How does a binder grip a surface where greasy side chains lie among charged ones? Covering nonpolar groups releases water, but covering a charge or a backbone polar group is costly unless it finds a new partner. That is the problem at this largely strand-built site on a C-type lysozyme inhibitor domain-containing protein from Marivivens. All structures and verdicts on binding here come from computation, with no experiment behind them.

Target sequence: MRIAAALLALLPATGQAAGLSHSIYICDREIKLDVVYVQSDGPDQAIVMAEGHIAMLSAVPSSEGKRYRNSPVASDYVWWVKDREAMLGWYDAATGNEAVVYQSCNRVSTE

Starting nanobody: QVQLVESGGGLVQTGGSLRLSCAASGRTSSVNIMGWFRQAPGKEREFVSSIMWKKGFAFYANSVKGRFTISRDNAKNTVYLQMNSLKAEDTAVYYCAAGNVGPGTVNSEDIYSYWGQGTQVTVSS

The predicted pose of the binder on its target:
């Protein structure tokens, strides 16, 4: 929340940050997640604040929706988005397994 | 009570492709995830891929990412596994599985309550 807001506040004064947006999701048990999407010449990125941590995740190939994960093969969150729906997962690099953290997240606002 | 029937297995050379199908019937609204496991001779059954039925979120084992694609046809209650760039190591009996995922690991056999009979995939060099 604070970090996503701070990132938006740091946009250049010219105000044409067309590649940056902030979305709020309501997930399981009404937990609020702030996600900042960053679009650039490289892979799109999602900055996800979850469970007291900040995860900087890069877009990877996905057959449906968009999937974002940490580029190194370390354990970290995985963010999956399709339309207004999303899911937060966790990737365990030691086993190669994925787990569901929040099964159902729904976008309630952008910016 | 969900019944799963696999088809599409067979013999193929290294580098080839196969498409597996799994038709679900019965109380299919009682499951939210379907997918594939495989078991090679002398090995434990291992996760291959699964897809959340309504939302289409797909999961893949590291060994098949980029080569296999899972999809589903909700109208036909059918899940497909497109297998490309097949390797000898892909030789196994492939089982369709269906179950319910909540918070927790997607790769665990524990969440899959229903299983098909299996279909043999053999990749020869």

Numbering runs sequentially along each chain, not by an antibody scheme. Initially, the binder's CDR2 loop lies against the target's W80, A86 and M87, while CDR3 follows the stretch from N97 to V100. Each mutant is compared with the parent, the best design so far.

What does N to H at position 32, in CDR1, do? The mutant scores below the parent. The binder's N32 only grazes the target's Q103, yet with histidine the model cannot place the binder reliably. So faint a contact does not explain the loss.

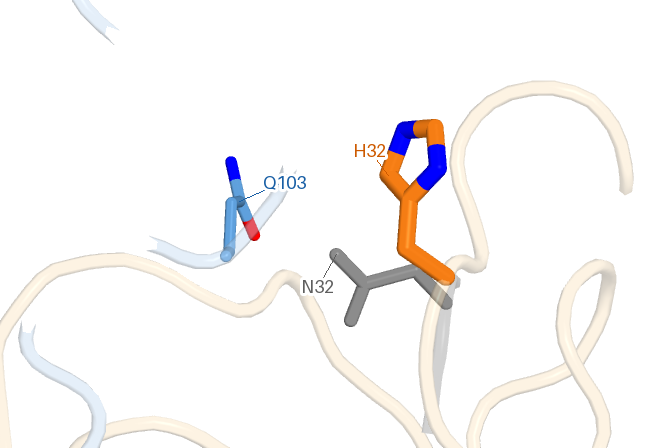
N to H at position 32 near the target's Q103, with the old side chain gray, the new one orange and target residues blue. Each close-up shows one of several predicted models, with close polar atoms joined by dashes; the text follows the consensus of the predictions, so the two can differ.

How does G to Q at position 104, in CDR3, fare? Computed binding goes down. The binder's G104 forms a backbone-to-backbone hydrogen bond with the target's V100, and the mutant has no dependable pose. With the main chains so close, a side chain may be hard to accommodate.

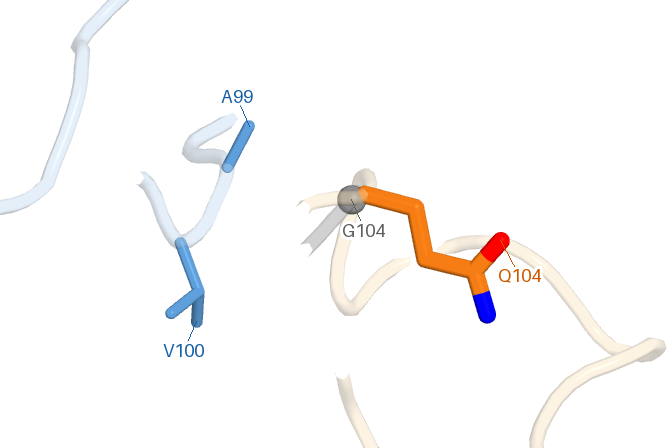
G to Q at position 104, with the target's A99 and V100.

What about F to L at position 57, in CDR2? This is predicted to be neutral, and the parent stays. Leucine keeps phenylalanine's packing on the target's W80 and M87 but loses A86. The binder's K55 now packs on W80, and its R72 no longer sits near the target's like-charged K82. An aromatic ring seems optional here.

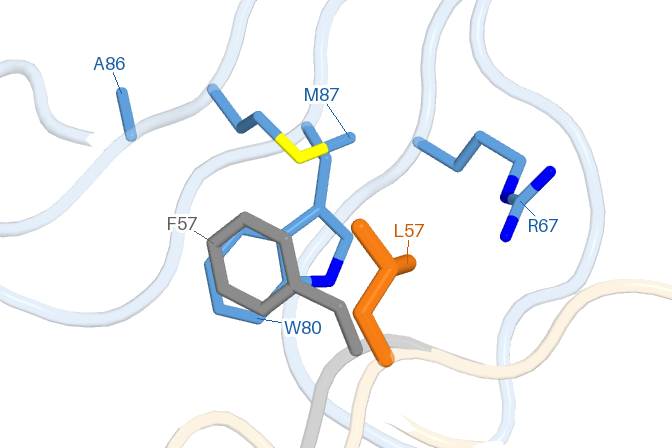
F to L at position 57, with the target's R67, W80, A86 and M87.

Nearby, what follows from F to T at position 59? The mutant is less likely to bind, by the model. The binder's F59 rests on the target's M87 and E98, whereas threonine yields no trustworthy pose. A short, partly polar side chain probably cannot cover the same surface.

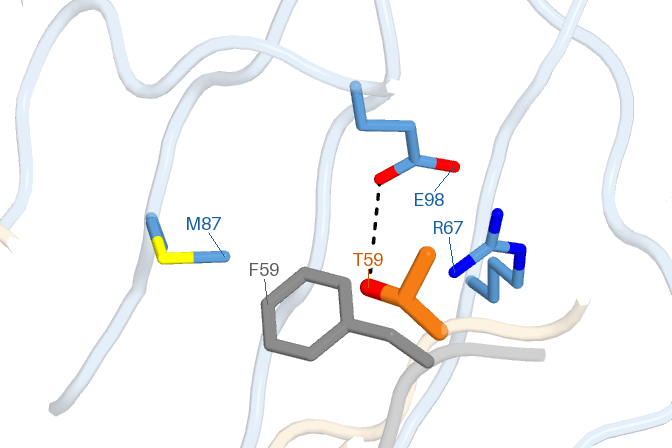
F to T at position 59, with the target's R67, M87 and E98.

And F to L at position 59? It too scores below the parent, again without a reliable pose. Leucine is nonpolar, so greasiness alone seems insufficient. The ring's reach or flat shape may be what suits the target's M87 and E98.

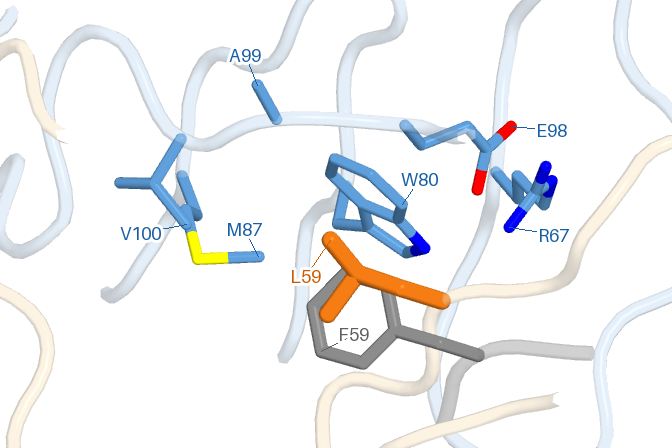
F to L at position 59, with the target's R67, W80, M87, E98, A99 and V100.

What happens with G to P at position 102, in CDR3? The mutation is predicted to be deleterious. The binder's glycine lightly brushes the target's V100 and Q103, and with proline the pose becomes uncertain. Proline restricts backbone rotation and may force an unsuitable loop shape.

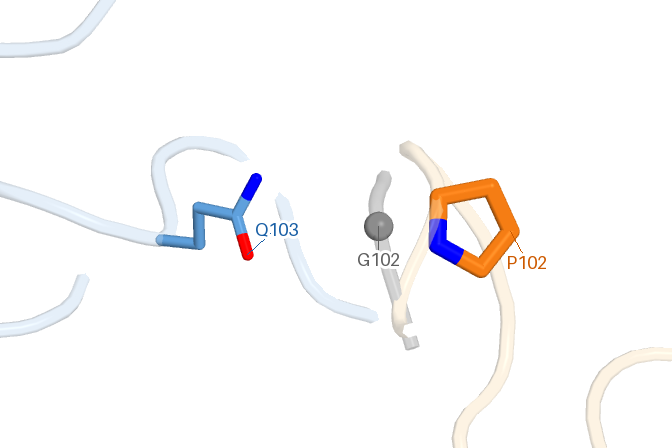
G to P at position 102, with the target's Q103.

Does A to G at position 58, in CDR2, matter? Computed binding holds about steady, so alanine remains. Both residues hydrogen-bond to the target's R67 through their backbone, which needs no help from a methyl group.

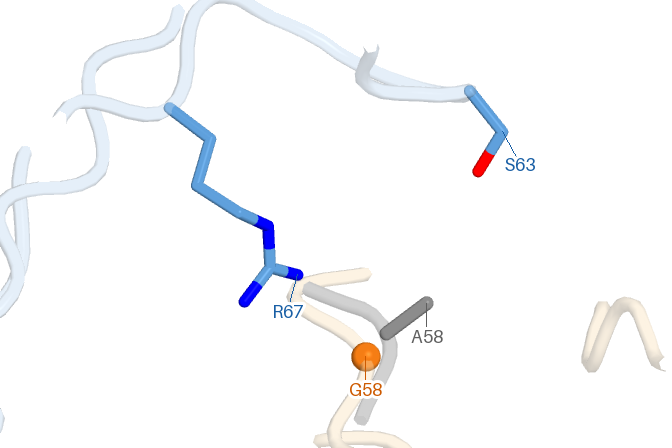
A to G at position 58, with the target's S63 and R67.

What is the effect of F to E at position 57? It is predicted to destabilize the complex. The ring's packing on the target's W80, A86 and M87 gives way to an uncertain pose. Since leucine is tolerated, the likely trouble is a charge pressed against a nonpolar patch.

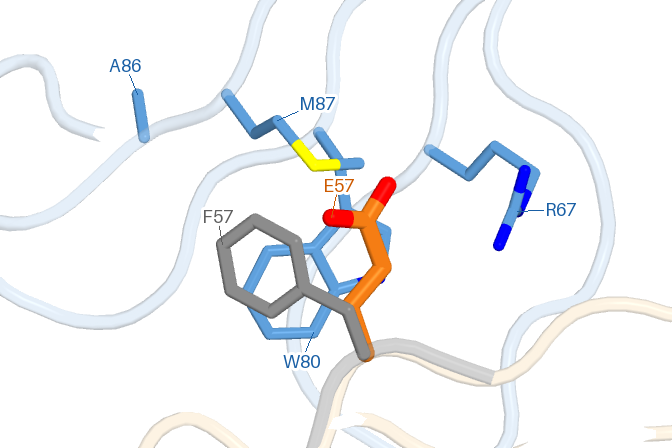
F to E at position 57, with the mutant laid onto the parent's pose beside the target's R67, W80, A86 and M87.

How does P to S at position 103, in CDR3, turn out? The mutant scores above the parent and replaces it. Serine, like proline, only skims the target's V100 and V101. Elsewhere, the binder's M52 gains packing on the target's M87, and its K55 hydrogen-bonds to the backbone of the target's Q103. A more flexible loop may let the binder settle differently.

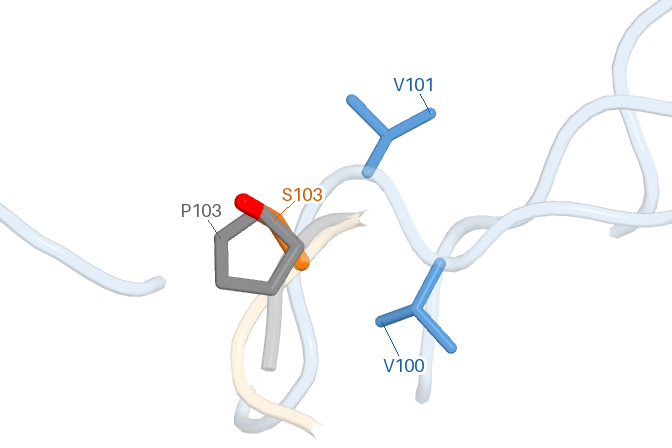
P to S at position 103, with the target's V100 and V101.

With S103 in place, what does G to N at position 104 bring? Computed binding falls. The backbone bond to the target's V100 survives, and new hydrogen bonds join the binder's N32 to the target's Q103 and the binder's S103 to the backbone of the target's V101. These contacts do not account for the decline, though the glutamine result also suggests that glycine's smallness or flexibility matters.

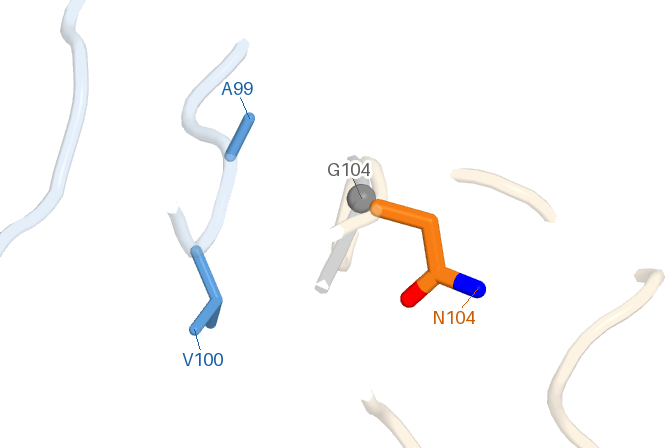
G to N at position 104, with the target's A99 and V100.

What comes of K to M at position 55, in CDR2? It is predicted to be beneficial, and the mutant becomes the parent. Lysine packs on the target's E85 and hydrogen-bonds to the backbone of Q103. Methionine gives up that bond but packs on both K82 and E85, while the binder's N107 gains a hydrogen bond to the target's N97. An uncharged chain can plausibly lie along the carbon stems of K82 and E85 without repelling the former.

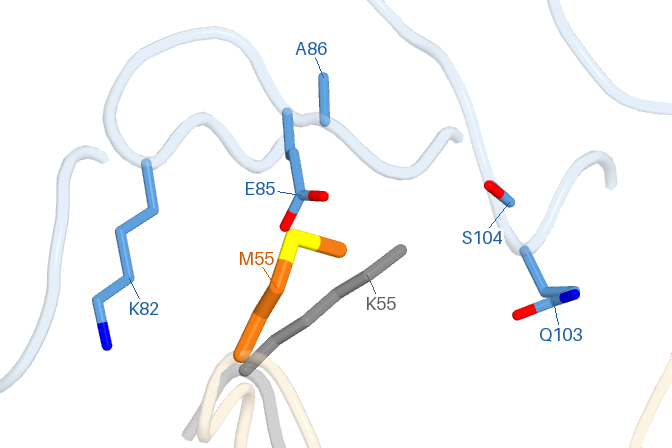
K to M at position 55, with the target's K82, E85, A86, Q103 and S104.

What of M to L at position 52, also in CDR2? The model finds this mutant less likely to bind. Both side chains pack on the target's M87. The binder's N32 and the backbone of its V101 gain hydrogen bonds to the target's Q103, but its F57 loses packing on the target's K82. Branched leucine may fit less comfortably than pliable methionine.

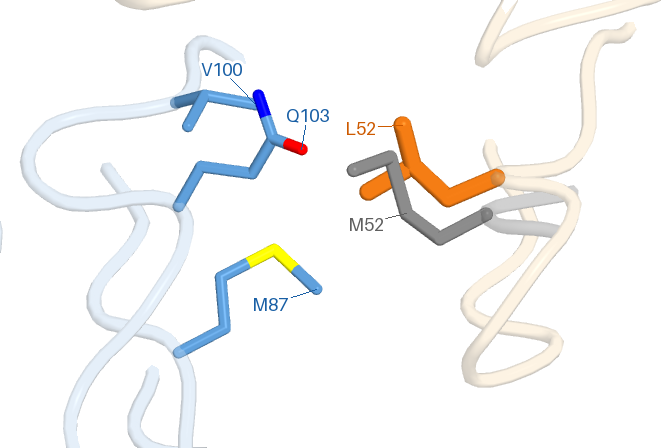
M to L at position 52, with the target's M87, V100 and Q103.

Back in CDR3, what does G to I at position 102 do? Computed binding goes up, and isoleucine is carried forward. Like glycine, it makes only glancing contact with the target's D28, V100, V101 and Q103, although the binder's F59 now packs on the target's W80. The benefit may be indirect, with isoleucine steadying the loop in a shape that proline cannot adopt.

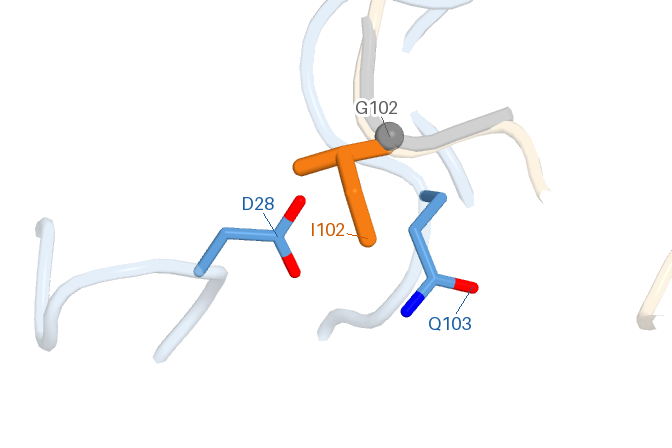
G to I at position 102, with the target's D28 and Q103.

Further along the loop, how does T to Y at position 105 fare? It is predicted to stabilize the complex, giving a new parent. Threonine packs only on the target's N97, whereas tyrosine spreads across D92, N97, E98 and A99. The broader cover apparently outweighs what the binder loses at the target's E98, namely packing by V106 and a hydrogen bond from N107 to its backbone.

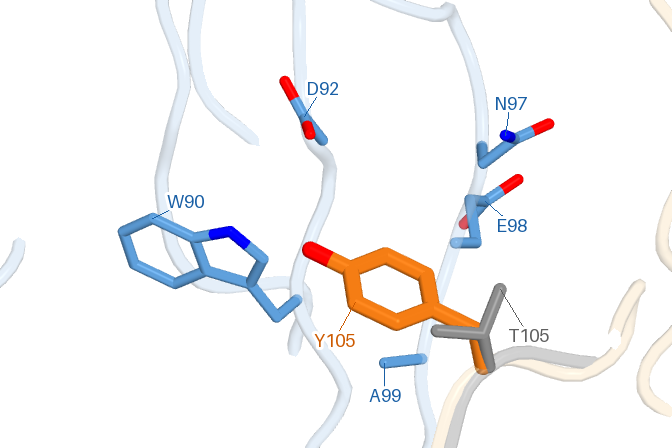
T to Y at position 105, with the target's W90, D92, N97, E98 and A99.

What if the hydroxyl is removed, by Y to F at position 105? The mutant scores about level with the parent, which keeps tyrosine. Phenylalanine covers the same target residues, so the ring probably does the work, even on this rather polar surface.

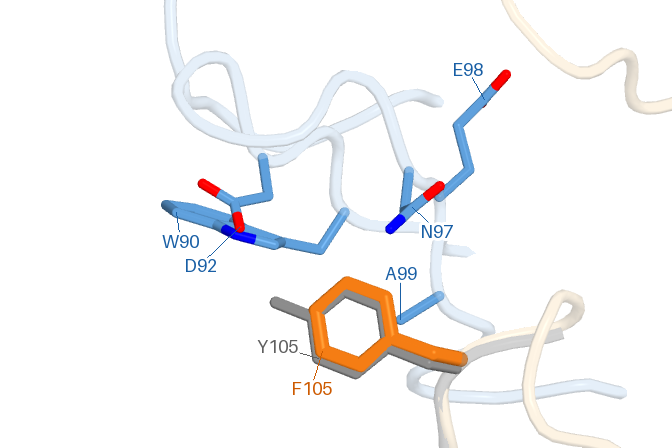
Y to F at position 105, with the target's W90, D92, N97, E98 and A99.

How does a charge fare in CDR2, with A to D at position 58? The mutation is predicted to be neutral and is not kept. In this parent, alanine just brushes the target's R67 and W80, and aspartate is similarly marginal beside S63 and W80. Together with the glycine result, this suggests a side chain with little role in the interface.

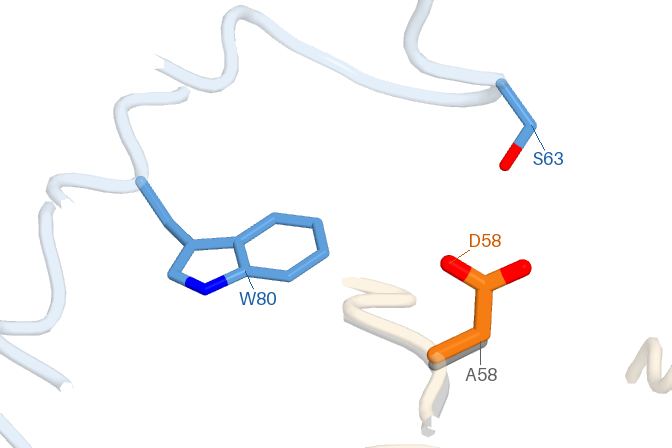
A to D at position 58, with the target's S63 and W80.

What about N to S at position 107, in CDR3? Computed binding is essentially unchanged, and the parent stands. Asparagine packs on the target's N97, which the shorter serine scarcely reaches, so that packing seems to contribute little.

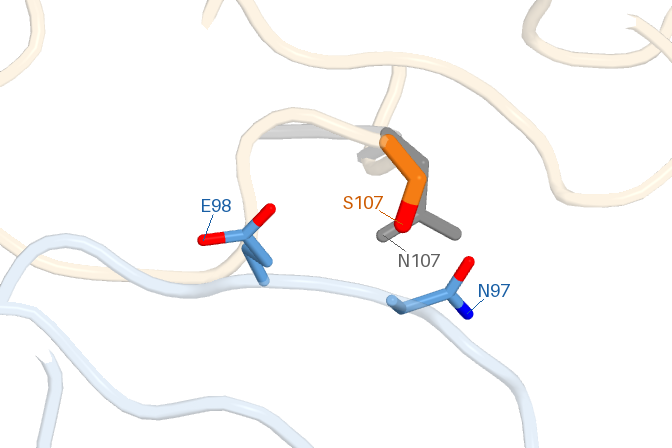
N to S at position 107, with the target's N97 and E98.

Where does G to P at position 104 lead? The mutant scores far below the parent. The backbone bond to the target's V100 persists, so the contacts leave the drop unexplained. Like glutamine and asparagine, proline adds bulk and limits backbone angles, and its especially rigid ring may strain the loop.

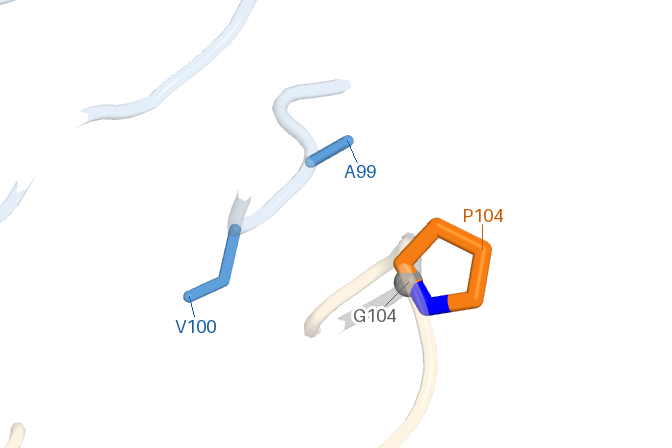
G to P at position 104, with the target's A99 and V100.

What happens with V to N at position 106, in CDR3? Computed binding drops sharply. Asparagine retains valine's backbone-to-backbone hydrogen bond with the target's E98 and even adds packing on it, so lost contact is not the explanation. Valine favors an extended backbone and may hold this segment in shape better than polar asparagine does.

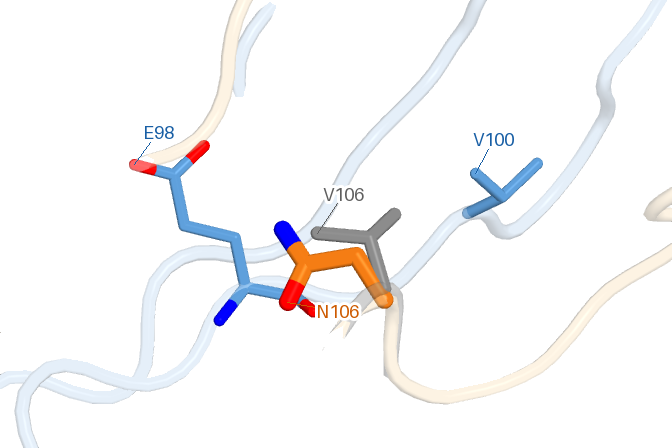
V to N at position 106, with the target's E98 and V100.

The best design overall carries K to M at position 55, G to I at position 102, P to S at position 103 and T to Y at position 105. It scores far above the starting nanobody, and its interface is predicted with confidence.

Final nanobody: QVQLVESGGGLVQTGGSLRLSCAASGRTSSVNIMGWFRQAPGKEREFVSSIMWKMGFAFYANSVKGRFTISRDNAKNTVYLQMNSLKAEDTAVYYCAAGNVISGYVNSEDIYSYWGQGTQVTVSS

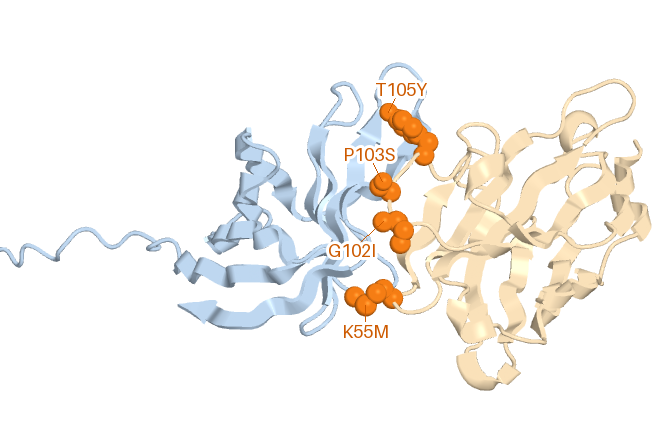
The whole final complex, with the target pale blue, the binder pale orange and the side chains that differ from the start as orange spheres.

So what does this target want? The predictions favor nonpolar CDR2 side chains over the target's W80 and M87: methionine at binder position 52, phenylalanine or leucine at 57, and phenylalanine at 59. They also prefer methionine to lysine at binder position 55, against the target's K82 and E85. In the final model, salt bridges link the binder's K54 and R72 to the target's E85 and E64, respectively, though no mutant tests them.

In CDR3, the predictions favor backbone pairing with the target's V100 and E98, through glycine at binder position 104 and valine at 106. Between them, an aromatic ring at 105 covers the target's D92, N97, E98 and A99. Isoleucine at binder position 102 and serine at 103 seem to help indirectly, while 58 and 107 tolerate the changes tried.

The binder changes to avoid, by the model, are histidine at 32, leucine at 52, a negative charge at 57, smaller side chains at 59, proline from 102 to 104, anything tried in place of glycine at 104, and asparagine at 106.